Design review of a minibinder against endolytic murein transglycosylase

The target was endolytic murein transglycosylase from Gammaproteobacteria.

Target sequence: MIGKLFFDKAPELKIVANGMESDKLRQEIGMKPEITHLEGWFAPDTYHYTAGTTDIAILKRAYQQMEKTLEEEWLKRDSDLPYKSAYEMLIMASIIEKETGIDAERTKVASVFVNRLKRNMRLQTDPTVIYGLGDKYRGTIYRSDLNGYTPYNTYQIDGLPPTPIAMPSVASIKAAAHPADTRYLYFVADGTGGHKFSTTLAEHNKAVAQYRRLQQR

Starting binder sequence: DRKVYENLLVWTLLNPKISDEELEKYGRESFKKLGKPYTEEKVKKIAKEAKMRTAGSGFKVIPQ

A model of the two together, with the target as the first chain:
Amino acid sequence: MIGKLFFDKAPELKIVANGMESDKLRQEIGMKPEITHLEGWFAPDTYHYTAGTTDIAILKRAYQQMEKTLEEEWLKRDSDLPYKSAYEMLIMASIIEKETGIDAERTKVASVFVNRLKRNMRLQTDPTVIYGLGDKYRGTIYRSDLNGYTPYNTYQIDGLPPTPIAMPSVASIKAAAHPADTRYLYFVADGTGGHKFSTTLAEHNKAVAQYRRLQQR
Amino acid sequence: DRKVYENLLVWTLLNPKISDEELEKYGRESFKKLGKPYTEEKVKKIAKEAKMRTAGSGFKVIPQ
Repeated sequence: MIGKLFFDKAPELKIVANGMESDKLRQEIGMKPEITHLEGWFAPDTYHYTAGTTDIAILKRAYQQMEKTLEEEWLKRDSDLPYKSAYEMLIMASIIEKETGIDAERTKVASVFVNRLKRNMRLQTDPTVIYGLGDKYRGTIYRSDLNGYTPYNTYQIDGLPPTPIAMPSVASIKAAAHPADTRYLYFVADGTGGHKFSTTLAEHNKAVAQYRRLQQR
Repeated sequence: DRKVYENLLVWTLLNPKISDEELEKYGRESFKKLGKPYTEEKVKKIAKEAKMRTAGSGFKVIPQ
């Protein structure tokens, strides 16, 4: 992993964004004028550049790729999804992105959050708590963090957080657009790198207890 | 302070291995270019936040 970005101000990539006003930065990237936050809008990918390429040029490419993916997946989305807009689907995709990297689980994770939204249940997902804490995150989530208000804490707010919390992959966007058809409302790590999914709180509490016993060794 | 945060978010996205010291240097430069007063504590806070929020993004920028 060797690139000019890992050296001090490499002459091959021109840095022009630093110190730019936020509205101007978004305008230079070519973002739609209604977009007010950068979060979620840059497609994860490998971007090749040549000498003289600007940081803005890279960001523009990443934004255009994400906008295209999101538009395409929004048009092809399943019926009866609870998202009010493509932006809400992008927010959901960002939560899925932080919850699992396992292809087989993405659509099941998506189904849990979709089912919760349809039932007016809080999402109660830890990555949103961490995102809301920002620099106050201490490497673990304390009970006080779950009980504290931030605009992102899905233990304390209804529905989706106000912005994406990650740059979601295409796979996570597709999972948000095509959730598995399940009645699941809960999931917890199962010690295998994957998760146990449950329909009821009682089933979930059993799965949590089992996972905790595995963590004790 | 949102404006500086967005500048540093861009930096950490494009250069995920950036050191804390180097990111903080860009933070100070961003405050100066925007004509805004700052403390070292504020710069460190914003830099830490930007790093946390772009960590594991899957974003790679490679010279051709």

All structures and binding effects described here were predicted by computation, and none was measured.

The first step made the changes G58W and K60N in the starting binder, which served as the reference. Gly58 had a backbone hydrogen bond to target Asp45, while Lys60 paired with the backbone of target Asp45 and Tyr47 and lay against Thr46. The calculation disfavored the pair. Those bonds survived, Trp58 reached target Pro44, and Asn60 hydrogen-bonded to target Thr46, so the contacts did not explain the setback.

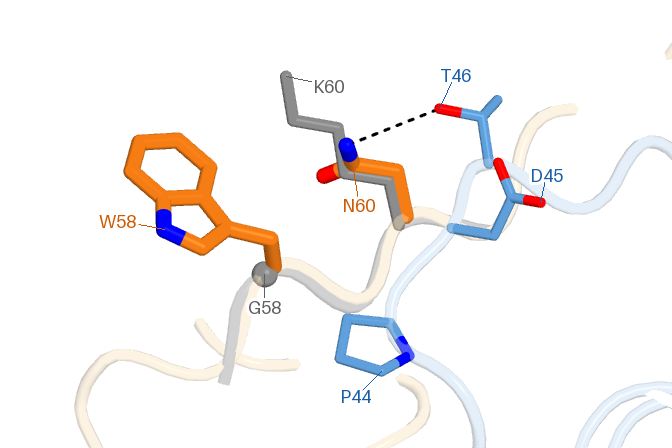
G58W and K60N near target Pro44, Asp45 and Thr46, with old side chains in gray, new ones in orange and target residues in blue. Throughout, dashed lines are the polar contacts of just the one model drawn; the text goes by what most predictions agree on, which may be fewer bonds.

Next came S30A and P63A. Ser30, in the binder's second helix, grazed target Asn18 and Gly19, and Pro63, in its strand, rested on target Tyr49. The variant was neither favored nor disfavored. Both alanines kept those contacts, suggesting that neither the hydroxyl nor the proline ring was essential.

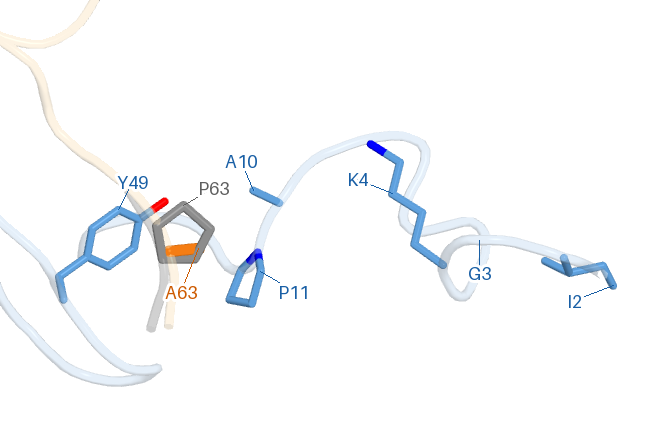
P63A beside target Ala10, Pro11 and Tyr49.

K60L and I62R altered two strand residues that touched target Thr46, with Ile62 also meeting target His48. The calculation showed no real preference. Arg62 lost the His48 contact and binder Gln64 gained one with target Thr50. The strand pairing held, and its reliance on backbone atoms probably explained the tolerance.

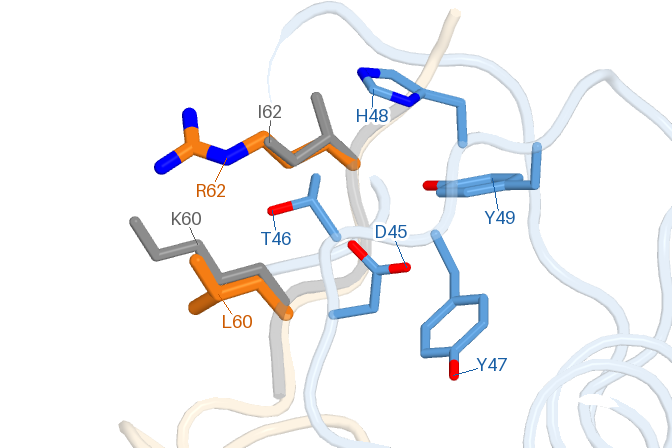
K60L and I62R along the target from Asp45 to Tyr49.

S57M replaced a loop serine that only brushed target Pro44 and Met167. This change was disfavored. Met57 settled against Met167, but binder Leu13 lost its own contact there, and binder Lys48 let go of target Asp135. The longer side chain may have made room for itself at the expense of existing contacts.

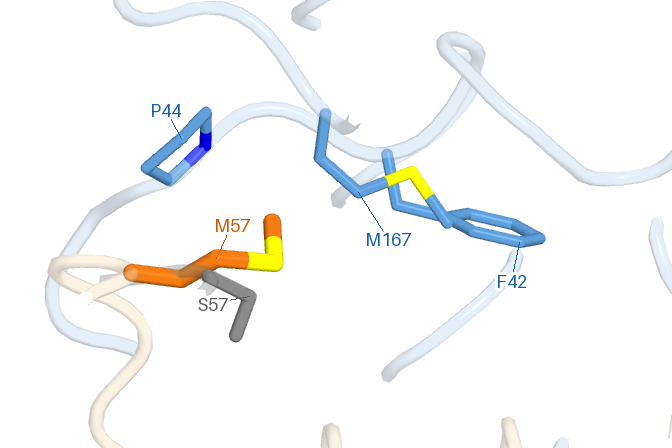
S57M near target Phe42, Pro44 and Met167.

K17A and E29F changed a loop lysine with no lasting target contact and a second-helix glutamate at the fringe of target Asn18. The result was about level with the reference. Phe29 lay against Asn18, a gain perhaps offset by lost hydrogen bonds from binder Tyr26 to that residue and from binder Lys48 to target Asp135.

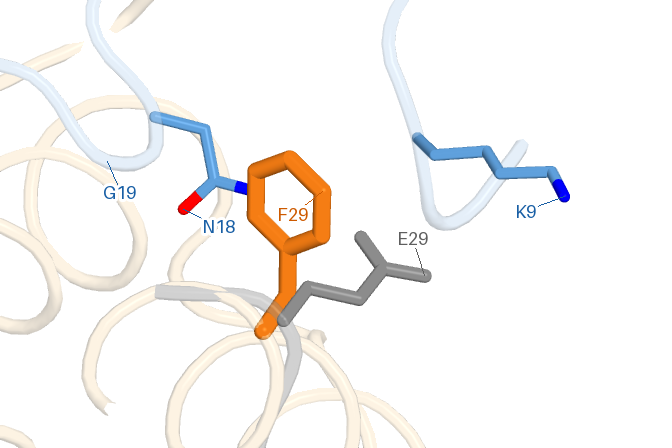
E29F near target Lys9, Asn18 and Gly19.

L14D replaced a first-helix leucine that nestled against target Asp55 and Ile58. The calculation strongly disfavored it. No reliable bound arrangement emerged, so the new contacts were unknown. Putting a carboxylate into a largely hydrophobic site, beside another aspartate, was the likely cost.

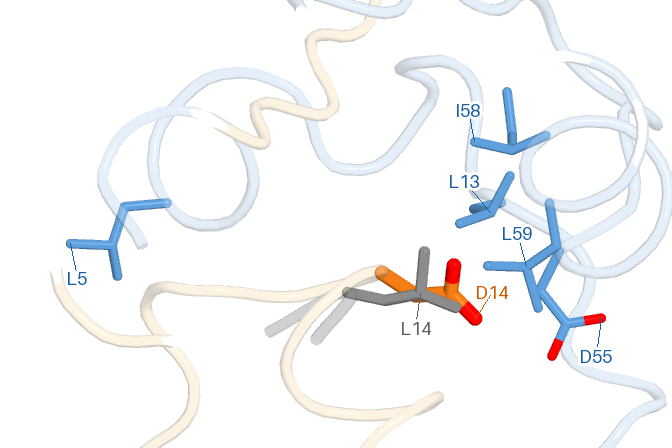
L14D with target Asp55, Ile58 and Leu59.

The next step combined K48H and V61F. Lys48, in the third helix, touched target Asp135 and bonded to its backbone, while Val61, in the strand, sat against target Tyr49 and Ile58. The combination was heavily disfavored. His48 lost the hydrogen bond. Phe61 added target Tyr47, but binder Phe59 shifted from target Ile58 and Ala62 toward Pro44 and Met167, and binder Gly58 lost its backbone bond. This suggested crowding beneath the strand, though neither change was tested alone.

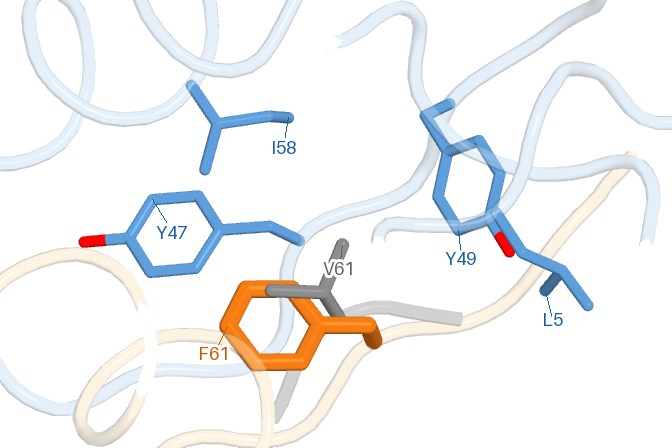
V61F among target Tyr47, Tyr49 and Ile58.

K17I and F59Y involved the free loop lysine and a strand phenylalanine enclosed by target Phe42, Tyr47, Ile58 and Ala62. They were disfavored by a wide margin, and the binder could not be placed with confidence. Since position 17 had accepted alanine, a hydroxyl forced into a nonpolar pocket seemed the likelier cause, although Ile17 could not be excluded.

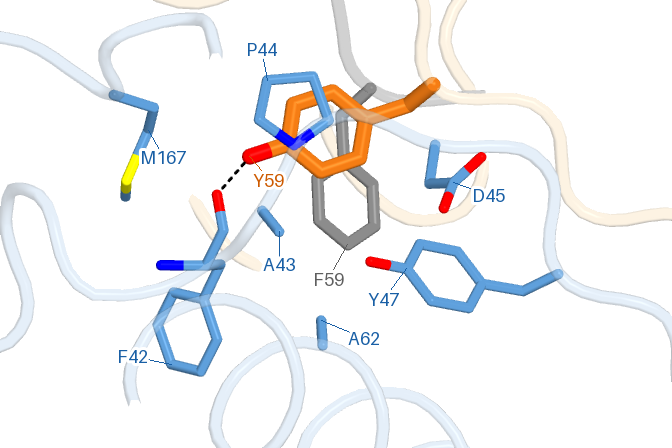
F59Y with target Phe42, Tyr47 and Ala62.

Y26E and K33L both fell in the second helix, where Tyr26 bonded through its backbone to target Asn18 and Lys33 leaned on target Gly19. The calculation was essentially indifferent. Both contacts persisted and Glu26 added a side-chain bond to Asn18, while binder Leu13 slipped off target Met167. An exposed hydrogen bond competes with water and may have been worth little.

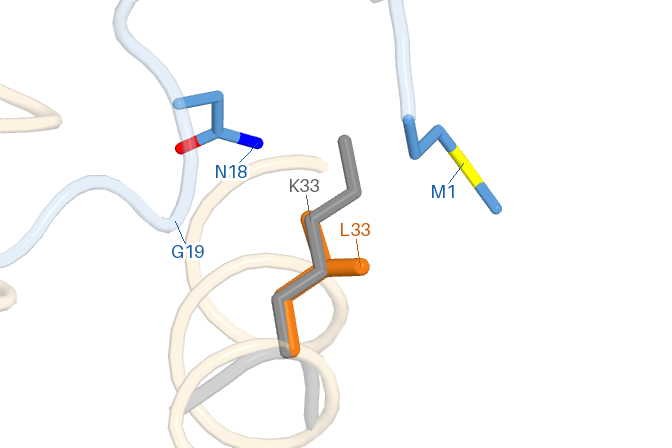
K33L near target Asn18 and Gly19.

Y26K and S30A revisited the binder tyrosine and serine facing target Asn18. Neither this variant nor the reference was clearly favored. Lys26 kept the backbone bond, Ala30 stayed at the edge, and binder Trp11 also reached Asn18. Position 26 apparently accepted either charge because its bond did not depend on the side chain.

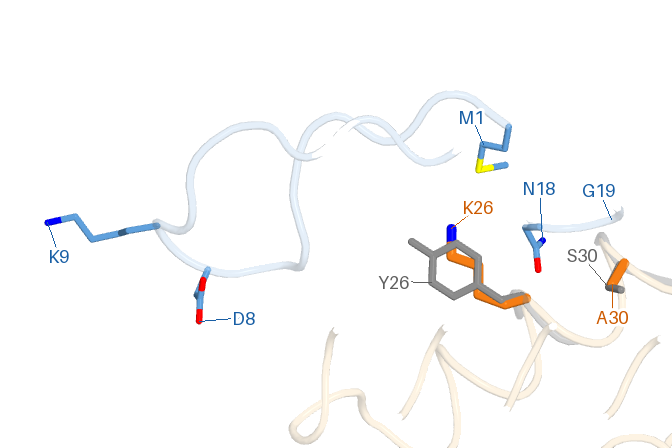
Y26K and S30A near target Asp8, Lys9, Asn18 and Gly19.

E6D shortened a first-helix glutamate that hydrogen-bonded to target Ser22, formed a salt bridge with target Arg26 and touched target Leu38. The calculation favored the change, and it became the reference. Asp6 gave up the salt bridge but kept the other contacts, and binder Leu14 gained target Leu59. A shorter side chain may have let the helix seat more closely.

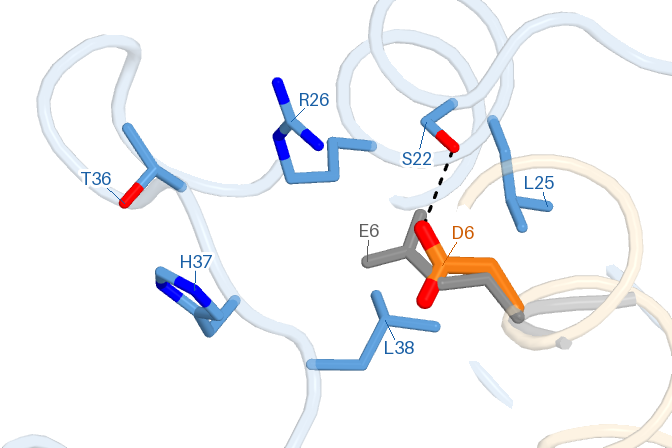
E6D among target Ser22, Arg26 and Leu38.

R53H and F59L followed. Arg53, in the third helix, lay on target Tyr131 and bonded to its backbone, and Phe59 now touched target Phe42, Ala43, Tyr47 and Ala62. The pair was favored and carried forward with Asp6. His53 kept the arginine's contacts and added a hydrogen bond to Tyr131, whereas Leu59 retained only Tyr47 and binder Gly58 lost its backbone bond. Binder Val10, Ser30 and Ala55 gained contacts with target Leu25, Asn18 and Lys98, respectively. The smaller residues may have improved the overall fit, but their contributions could not be separated.

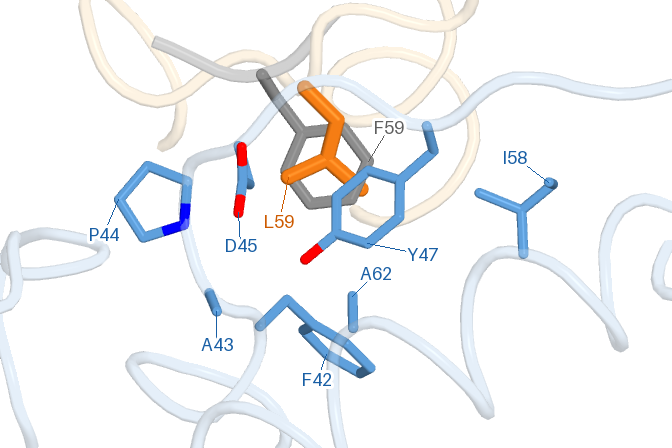
F59L among target Phe42, Ala43, Tyr47 and Ala62.

M52R and H53K replaced the methionine resting on target Tyr137 and the histidine bonded to target Tyr131. Against the updated reference, they were disfavored. Arg52 kept its contact and bonded to the backbone of target Gly134, but Lys53 made none of the histidine's hydrogen bonds, and the recent gains at binder Val10 and Ser30 vanished. Looser anchoring at Tyr131 was one plausible reason.

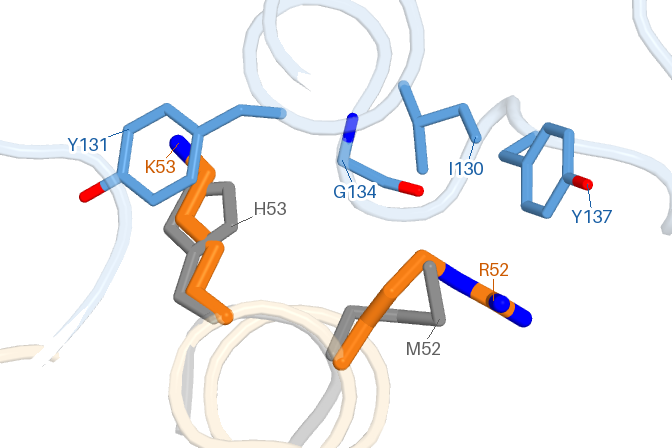
M52R and H53K near target Tyr131, Gly134 and Tyr137.

D6E put glutamate back where Asp6 met target Ser22 and Leu38. The calculation disfavored the reversal. The salt bridge to target Arg26 returned, yet binder Val10 left target Leu25 and binder Ser30 lost its bond to target Asn18. In both backgrounds, a compact residue seemed to matter more than the charge pair.

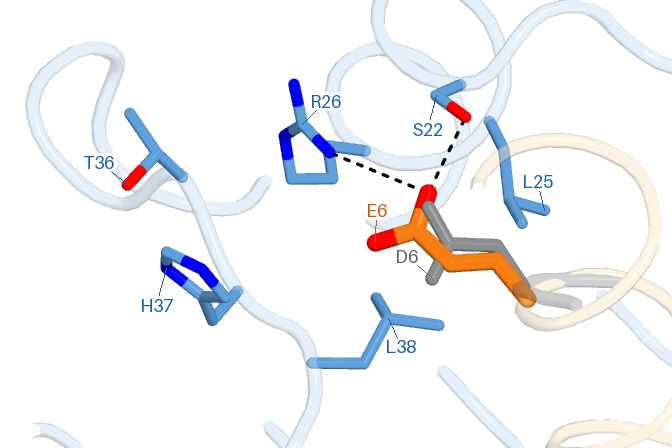
D6E among target Ser22, Leu25, Arg26 and Leu38.

R2A and D6P changed the first-helix arginine paired with target Glu39 and the aspartate bonded to target Ser22. This variant was disfavored. Ala2 had no stable contact, and Pro6 merely skimmed target Ser22, Leu25 and Leu38. Proline lacks a polar side chain and tends to distort helices, which could account for the result, though losing the arginine may have contributed.

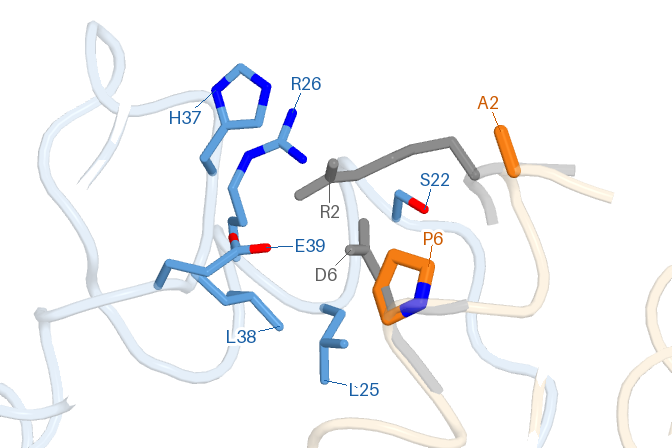
R2A and D6P near target Ser22, Leu38 and Glu39.

S57L returned to the loop serine, which by now touched target Met167 and hydrogen-bonded to its backbone. It was strongly disfavored by the calculation. Leu57 lost both interactions and met target Glu97 instead. Together with the methionine result, this suggested that the site had little room for a bulky hydrophobic residue.

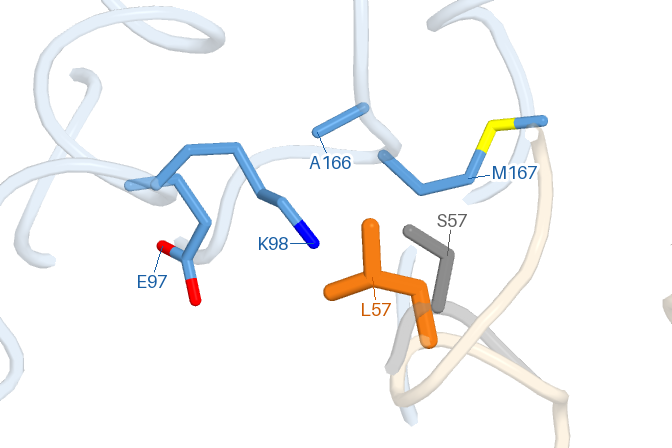
S57L near target Glu97, Lys98 and Met167.

K3D and D6S altered the first helix, where Lys3 formed a salt bridge with target Glu21 and Asp6 contacted target Ser22 and Leu38. The calculation favored the pair, making it the reference. Asp3 sat near the like charge of Glu21 but bonded to both the backbone and side chain of Ser22, against which Ser6 rested. Binder Gly58 regained its backbone bond and binder Leu59 added target Phe42 and Ala43, while binder Arg2 lost its salt bridge and binder Ser57 its hydrogen bond. The new bonds and fuller packing may have outweighed those losses, though neither change could be credited alone.

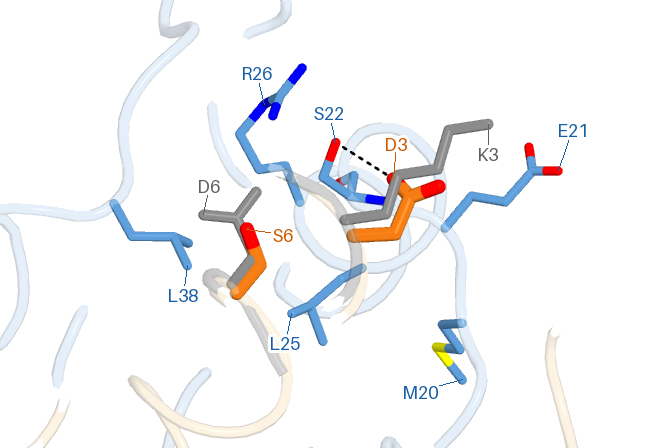
K3D and D6S near target Glu21, Ser22 and Leu38.

That design was the best overall. It differed from the start by K3D, E6S, R53H and F59L, was strongly favored over it, and had a confidently predicted interface.

Final binder sequence: DRDVYSNLLVWTLLNPKISDEELEKYGRESFKKLGKPYTEEKVKKIAKEAKMHTAGSGLKVIPQ

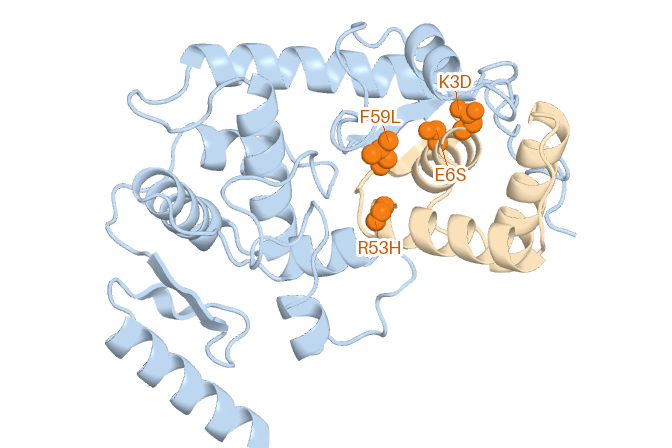
The whole final complex, with the target in pale blue, the binder in pale orange and side chains that differ from the start as orange spheres.

Overall, the predictions favored a binder whose strand paired with the target backbone from Asp45 to Tyr49, next to a hydrophobic helix face of Val10, Leu13 and Leu14 covering target Leu25, Phe42, Ile58 and Leu59. The preferred design had moderately sized nonpolar residues at binder positions 59 and 61, a small serine at 57, a histidine at 53 that hydrogen-bonded to target Tyr131, and short polar residues at 3 and 6 around target Ser22. Salt bridges from the first helix appeared dispensable, and binder positions 26, 29, 30, 33, 60, 62 and 63 tolerated substitution in the starting background. The clearest things to avoid were an acid at 14, bulk at 57 and the longer glutamate at 6. Paired changes also argued, less directly, against Pro6, Lys53, Trp58, Tyr59 and Phe61 in the binder.